User: The target is bacterial DNA polymerase III subunit beta: MKTISKDLLNEITRRLVAEFHPELVILFGSHAWGEPGKDSDLDLMVIVSPSDLSEYERAVRGHACLSGLGVPKDVIVKTRAEFDFFRGVRASLEYRIAERGRVLYERSPETARAELAYQGAT

The starting antibody Fv is: VH: QVQLVQSGAEVKKPGASVKVSCKASGYTFTRYTINWVRQAPGQGLEWMGEIDLQIDALYYDEKFQGRVTMTRDTSISTAYMELSRLRSDDTAVYYCARQAYRVNDRSVYWGQGTTVTVSS VL: DIQMTQSPSFLSASVGDRVTITCRASQSFNDDLAWYQQKPEKAPKRLIYKIDTLDSGVPSRFSGSGSGTEFTLTISSLQPEDFATYYCQQSNIGPSTFGQGTKLEIK

Computed backbone of the complex, before any changes:
Amino acid sequence: MKTISKDLLNEITRRLVAEFHPELVILFGSHAWGEPGKDSDLDLMVIVSPSDLSEYERAVRGHACLSGLGVPKDVIVKTRAEFDFFRGVRASLEYRIAERGRVLYERSPETARAELAYQGAT
Amino acid sequence: QVQLVQSGAEVKKPGASVKVSCKASGYTFTRYTINWVRQAPGQGLEWMGEIDLQIDALYYDEKFQGRVTMTRDTSISTAYMELSRLRSDDTAVYYCARQAYRVNDRSVYWGQGTTVTVSS
Amino acid sequence: DIQMTQSPSFLSASVGDRVTITCRASQSFNDDLAWYQQKPEKAPKRLIYKIDTLDSGVPSRFSGSGSGTEFTLTISSLQPEDFATYYCQQSNIGPSTFGQGTKLEIK
Repeated sequence: MKTISKDLLNEITRRLVAEFHPELVILFGSHAWGEPGKDSDLDLMVIVSPSDLSEYERAVRGHACLSGLGVPKDVIVKTRAEFDFFRGVRASLEYRIAERGRVLYERSPETARAELAYQGAT
Repeated sequence: QVQLVQSGAEVKKPGASVKVSCKASGYTFTRYTINWVRQAPGQGLEWMGEIDLQIDALYYDEKFQGRVTMTRDTSISTAYMELSRLRSDDTAVYYCARQAYRVNDRSVYWGQGTTVTVSS
Repeated sequence: DIQMTQSPSFLSASVGDRVTITCRASQSFNDDLAWYQQKPEKAPKRLIYKIDTLDSGVPSRFSGSGSGTEFTLTISSLQPEDFATYYCQQSNIGPSTFGQGTKLEIK
């Protein structure tokens, strides 16, 4: 069994939160519900508010903000709407992530209100 | 109905070891985290470590590193915490707590506590 | 590791009072802050998680707030059953830490 460092997960979370101001960050894949091998990627789902960037462009930013951490990782960044569209489909990745993924971060209602108020002021 | 039942009170001498059990029922044991928390008489809560069965991870607080071992037996849905080289200041109530970290489940449930007394 | 410091350590108040308890972290973390209530010889009971989300069955007189390194628990109108010890807990994906506790006693 490969043990994931809590310091590494906290640093990943901190960087993704700073980059995306997300609603959720979720660890999925073999590290969350399977048997990780020594070369297994850390698979991360980031759920965000509506975005003008494509899913590909968001993923590029996600990988870039995690550069230099020294582990294989895969970052998917979806809007809440994109994620929720497939969440009810039993064969989907989104269904499995919602059911079995390990939540690393969820934005509090207070933090969401503060961020919305700030954006409205600009 | 989720339930965590811990082993009974123990009296130990300094230098001995203690192993506290936490038997879970009413849920799928391997999908949650088991935390161990202790409380010395008249003192605050002190986190000792966790075994996260969901992500197959094990973490100890550095204060207990080298003296604590947290294990599980999934065939009987039981978690264990063993503390070695006991000292009188290890006298405390030891709790297990089950925590969920899923999108739709953030619940926490506590065991009843196990009193461990370390005295000459 | 993150250290959590509560203030005050003791608080004396009357039924009906508004009470505020503060918890300060030694560094920022990812919003996973909880508040626990503990009565003598009982296991702790979680009241609030994620800074300001009430647990199921917790009365609305309890509320949480804060961000960064400073967090508060507020009881808007103290009831007889609220006299207890209160703990904050940081529960990042990393070592977890409790505050030292605040004992709330009847005046």

Where does it sit?

Reply: In the model, the heavy chain (HC) covers target residues A98 to V103 and reaches the target's N-terminus. The light chain (LC) meets the helix carrying target K6 and L9, and the stretch from target L104 to R113. All structures and binding outcomes here come from computation rather than experiment. Numbering is sequential along each chain, and residues without HC or LC belong to the target.

User: LC G94 only grazes target K6. Does LC G94→W weaken or strengthen binding?

Reply: It greatly weakens predicted binding. The variant has no reliable pose, so its contacts are unknown. This turn of CDR-L3 may lack room for an indole ring, or may need glycine's flexibility. The starting design remains the current lead.

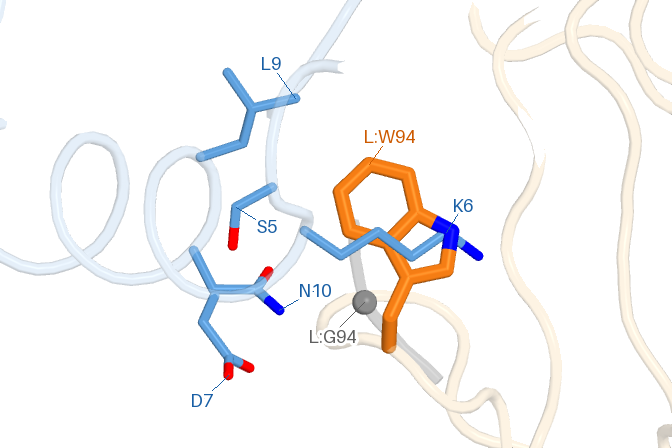
LC G94→W overlaid on the earlier pose near target K6 and N10, with the old residue gray, the new orange and the target blue. The close-ups each come from a single predicted structure, whose polar contacts are dashed; the text follows the consensus of the predictions, so the two can differ.

User: HC Y59 hydrogen-bonds to the target I4 backbone and rests against K6. What do you expect HC Y59→K to do?

Reply: Probably weaken binding severely. No dependable pose emerges. Lysine gives up the aromatic ring and would bring positive charge near target K6, either of which could be responsible.

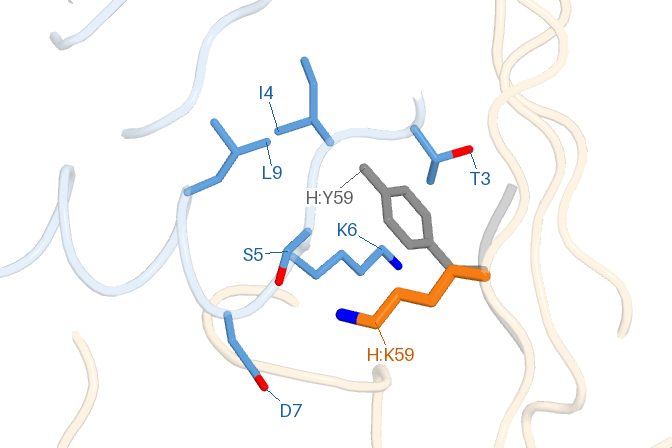
HC Y59→K overlaid on the earlier pose beside target T3, I4 and K6.

User: HC I55 lies against target R102. Would HC I55→V make the binder better?

Reply: Probably not; predicted binding looks about the same. Valine still meets target R102, suggesting that isoleucine's extra carbon adds little, although LC P95 loses contact with K6. The current lead keeps isoleucine.

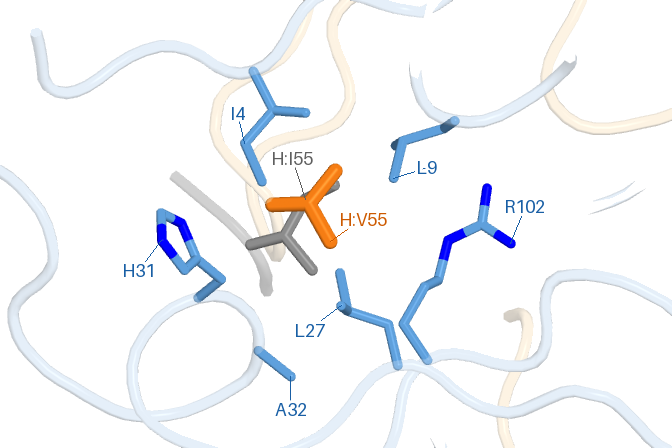
HC I55→V among target L27, H31, A32 and R102.

User: LC N92 just brushes target N10. Does LC N92→D loosen the binder's hold?

Reply: Yes, the predicted hold is reduced. Aspartate finds no stable partner. HC Q54 and LC D31 gain contacts, but LC I93 leaves target L9 and L104, and LC P95 leaves K6. The new charge may unsettle the hydrophobic packing of CDR-L3.

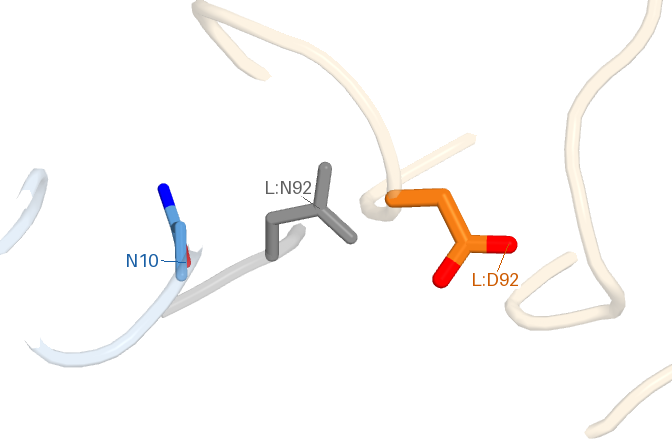
LC N92→D beside target N10.

User: Back to LC G94 and its faint contact with target K6. Should I expect LC G94→I to leave binding intact, or change it?

Reply: Expect a large change for the worse. Isoleucine does pack against K6, and HC Q54 reaches target A32, but LC I93 and LC P95 lose their packing. The added bulk seems to make its own contact at its neighbours' expense.

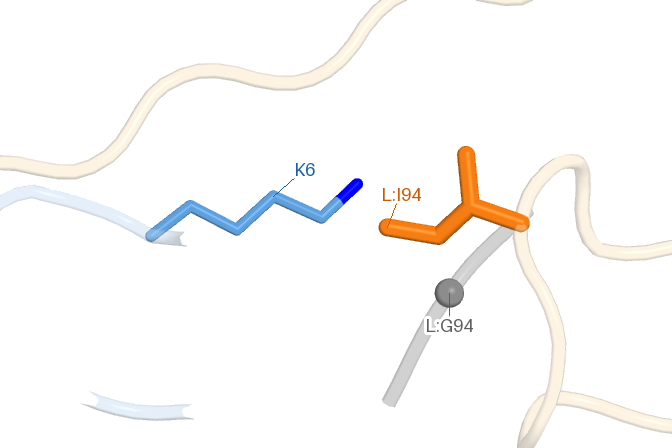
LC G94→I near target K6, with the earlier binder overlaid on the new pose.

User: HC Y101 leans on target R102 and shares a backbone hydrogen bond with target V103. Before I order HC Y101→I, does it hurt binding?

Reply: Yes, predicted binding suffers. Both contacts survive, while HC R106 slips off target V103 and HC N104 gains contact with A98. A flat ring may suit the target's arginine better than a branched side chain, though the contacts alone don't settle this.

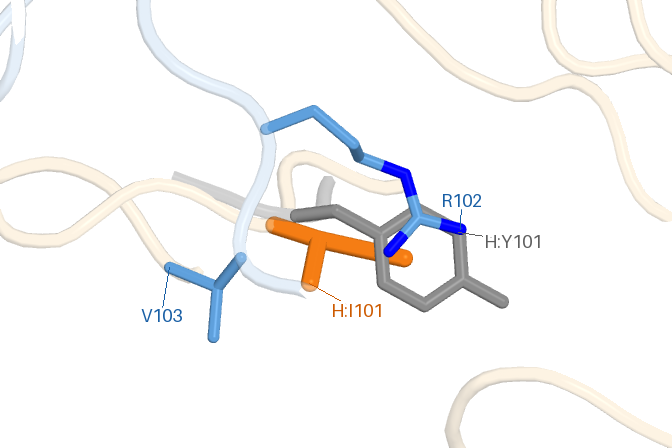
HC Y101→I with target R102 and V103.

User: Does LC G94→Y, at the glycine skimming target K6, weaken or strengthen binding?

Reply: It sharply weakens computed binding, and the candidate has no trustworthy pose. Tryptophan, isoleucine and tyrosine all fare badly, which suggests tight space or a backbone shape that favors glycine. The starting design is still the current lead.

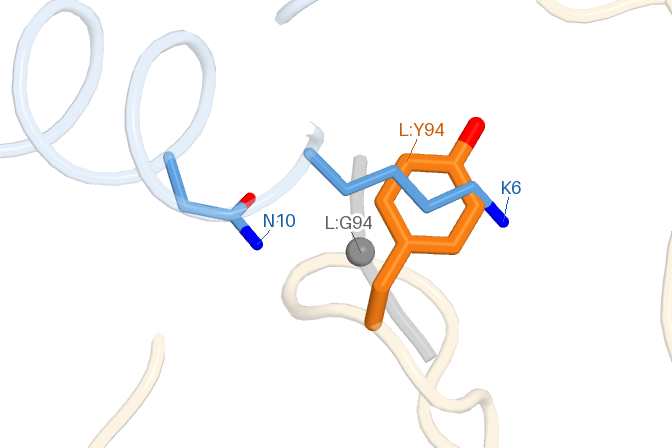
LC G94→Y overlaid on the earlier pose near target K6 and N10.

User: LC D52 touches target P109 and forms a salt bridge with R113, while sitting near negatively charged E110. What would you expect from LC D52→S?

Reply: Probably stronger binding. Serine hydrogen-bonds to E110, and further hydrogen bonds join LC D31 to target S108 and HC Q54 to the A32 backbone. Replacing repulsion with a hydrogen bond apparently outweighs the lost salt bridge. This candidate becomes the current lead.

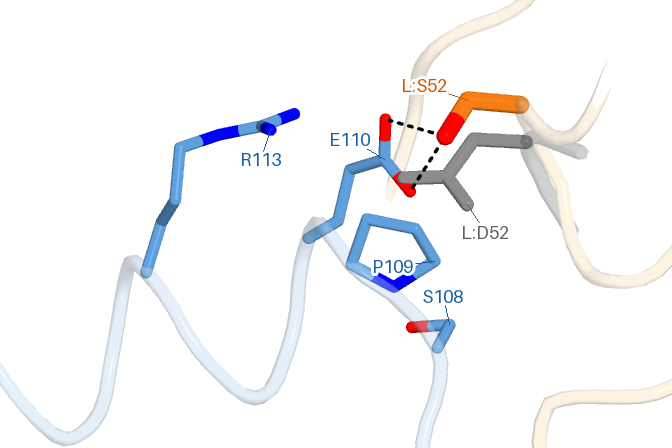
LC D52→S with target S108, P109, E110 and R113.

User: HC V103 nestles against target I26 and A98. Would HC V103→N improve the binder?

Reply: Probably not; the prediction looks far worse. Asparagine makes only glancing contacts, and both the HC N104 hydrogen bond to target R87 and the LC K50 salt bridge to E106 disappear. A polar amide is probably a poor match for this hydrophobic patch.

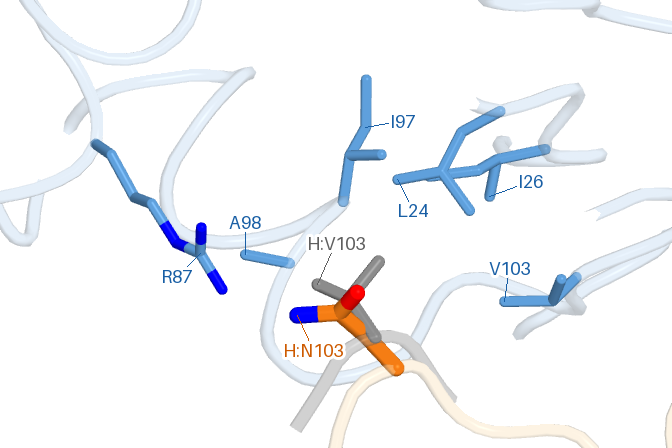
HC V103→N among target L24, I26, R87 and A98.

User: HC R102 hydrogen-bonds to the target E99 backbone and lies against R100. Does HC R102→T reduce the hold?

Reply: No, the modelled hold becomes firmer. Threonine packs against E99 and R100, and HC V103 and HC N104 gain backbone hydrogen bonds to target A98. HC R31 also meets R100, though LC D31 loses S108. A short, neutral residue beside the target's arginine may let CDR-H3 settle closer. The mutation joins LC D52→S in the current lead.

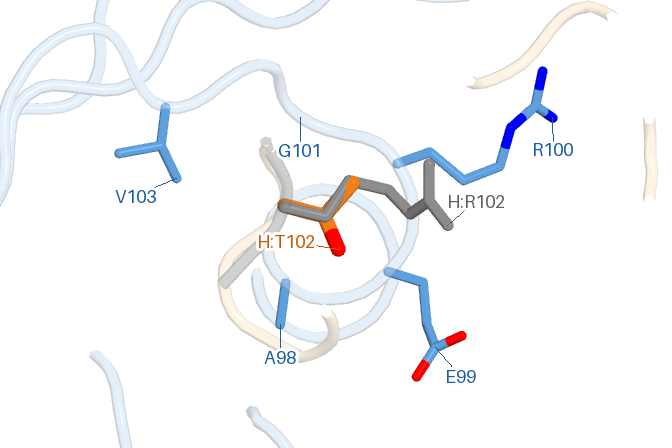
HC R102→T beside target A98, E99 and R100.

User: LC N30 rests on target Y105. Should I expect LC N30→R to leave binding intact?

Reply: No, expect it to become much worse. Arginine still touches Y105, but LC I93 loses target L9 and L104, and HC R106 loses target V103. The long, charged side chain may shift the antibody off those hydrophobic residues.

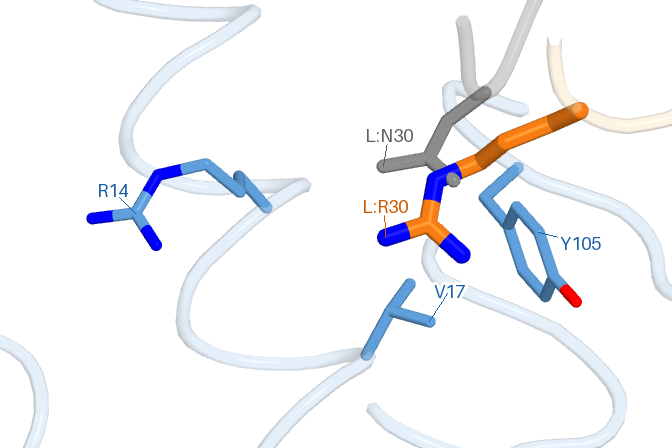
LC N30→R near target R14, V17 and Y105.

User: LC S52 hydrogen-bonds to target E110. Before LC S52→R goes on the order sheet, does it hurt binding?

Reply: No, it is predicted to be essentially neutral. Arginine forms a salt bridge with E110 but approaches positively charged R113, so the effects may cancel. LC S67 gains contact with E110 as LC I51 loses S108. Avoiding a negative charge seems to be what matters here, and serine stays.

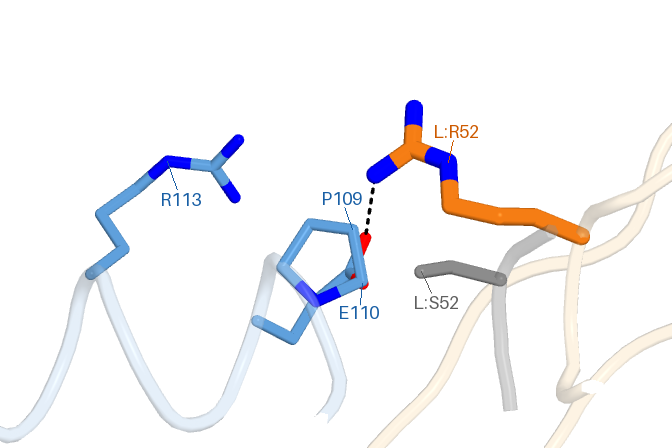
LC S52→R with target P109, E110 and R113.

User: LC P95 sits against target K6. Does LC P95→T weaken or strengthen binding?

Reply: It strengthens predicted binding. Threonine keeps the K6 contact, HC L58 and HC Y59 now engage target T3, and LC D31 regains a hydrogen bond to S108, while CDR-H3 sheds some contacts. Removing proline's rigid ring may let the neighbouring loops adjust to the target's N-terminus. The current lead takes this mutation too.

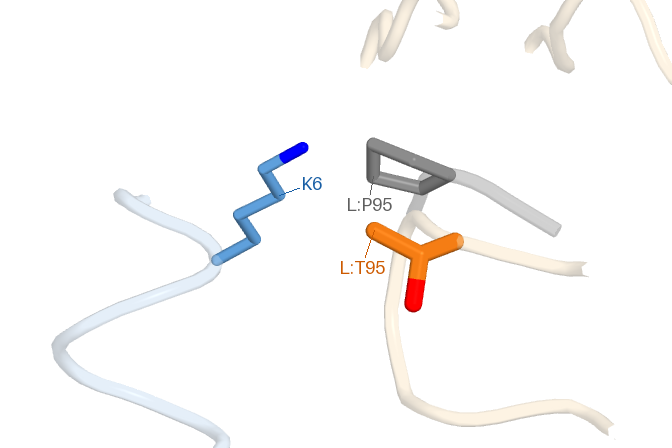
LC P95→T beside target K6.

User: HC R31 touches target R100 despite their like charges. What, if anything, should HC R31→S do to binding?

Reply: Probably nothing much. Serine makes no lasting contact, and LC S52 loses its hydrogen bond to target E110. Relief from repulsion may offset the lost contacts. The current lead keeps arginine.

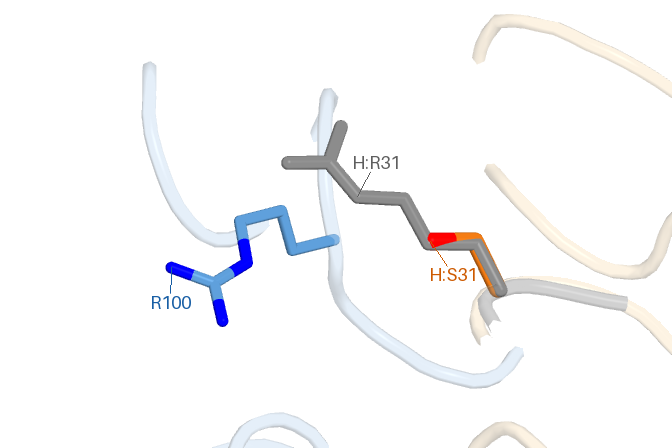
HC R31→S near target R100.

User: HC N104 hydrogen-bonds to target R87, E99 and the A98 backbone, and also packs against A98. Would HC N104→G make the binder better?

Reply: Probably not; computed binding looks unchanged, even though glycine keeps none of those contacts. The contacts don't explain this, though such hydrogen bonds may only repay the cost of displacing water. Asparagine stays.

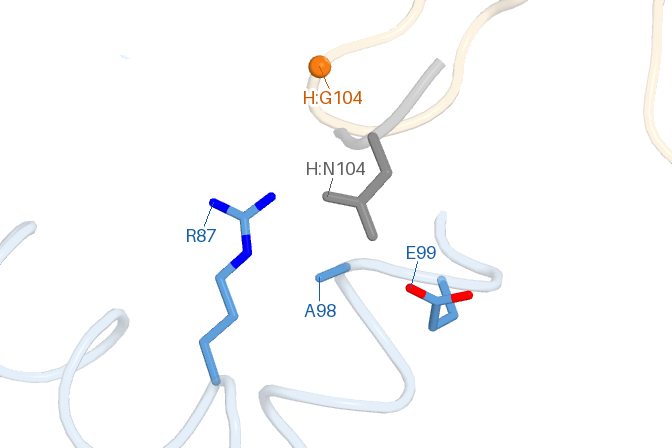
HC N104→G with target R87, A98 and E99.

User: Which candidate ranks best overall?

Reply: The one combining LC D52→S, HC R102→T and LC P95→T. It is predicted to bind far better than the starting design, with a confidently modelled interface.

Its sequence is: VH: QVQLVQSGAEVKKPGASVKVSCKASGYTFTRYTINWVRQAPGQGLEWMGEIDLQIDALYYDEKFQGRVTMTRDTSISTAYMELSRLRSDDTAVYYCARQAYTVNDRSVYWGQGTTVTVSS VL: DIQMTQSPSFLSASVGDRVTITCRASQSFNDDLAWYQQKPEKAPKRLIYKISTLDSGVPSRFSGSGSGTEFTLTISSLQPEDFATYYCQQSNIGTSTFGQGTKLEIK

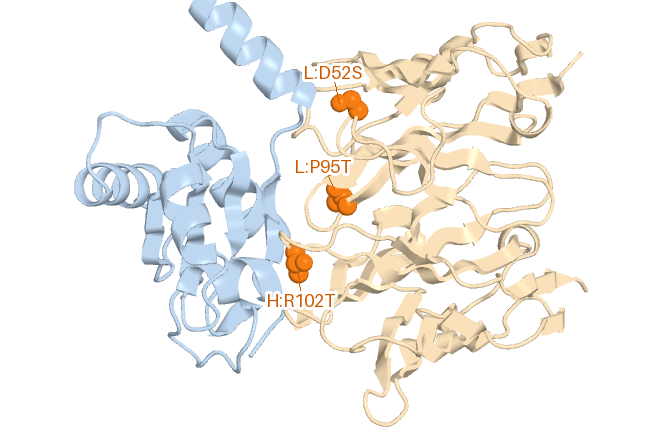
The whole final complex, with the target pale blue, the binder pale orange and side chains that differ from the start as orange spheres.

User: What does this target want from a binder?

Reply: The predictions favor hydrophobic contact from HC V103 on target I26 and A98, and apparently from LC I93 on target L9 and L104. The evidence for LC I93 is indirect: candidates that lose its packing all rank lower. They also favor tyrosine at HC 59, against the target's N-terminus, and at HC 101, against target R102. That arginine also forms a salt bridge with HC D52 and accepts either isoleucine or valine at HC 55.

Around these anchors, the predictions prefer serine or arginine to aspartate at LC 52, facing target E110. They prefer threonine to arginine at HC 102, beside target R100, and threonine to proline at LC 95. HC 31 and HC 104 tolerate smaller residues despite their contacts.

They disfavor bulk in place of LC G94, a polar amide at HC 103, lysine at HC 59, arginine at LC 30 and aspartate at LC 92. A new local contact is unlikely to help if it costs the hydrophobic packing nearby.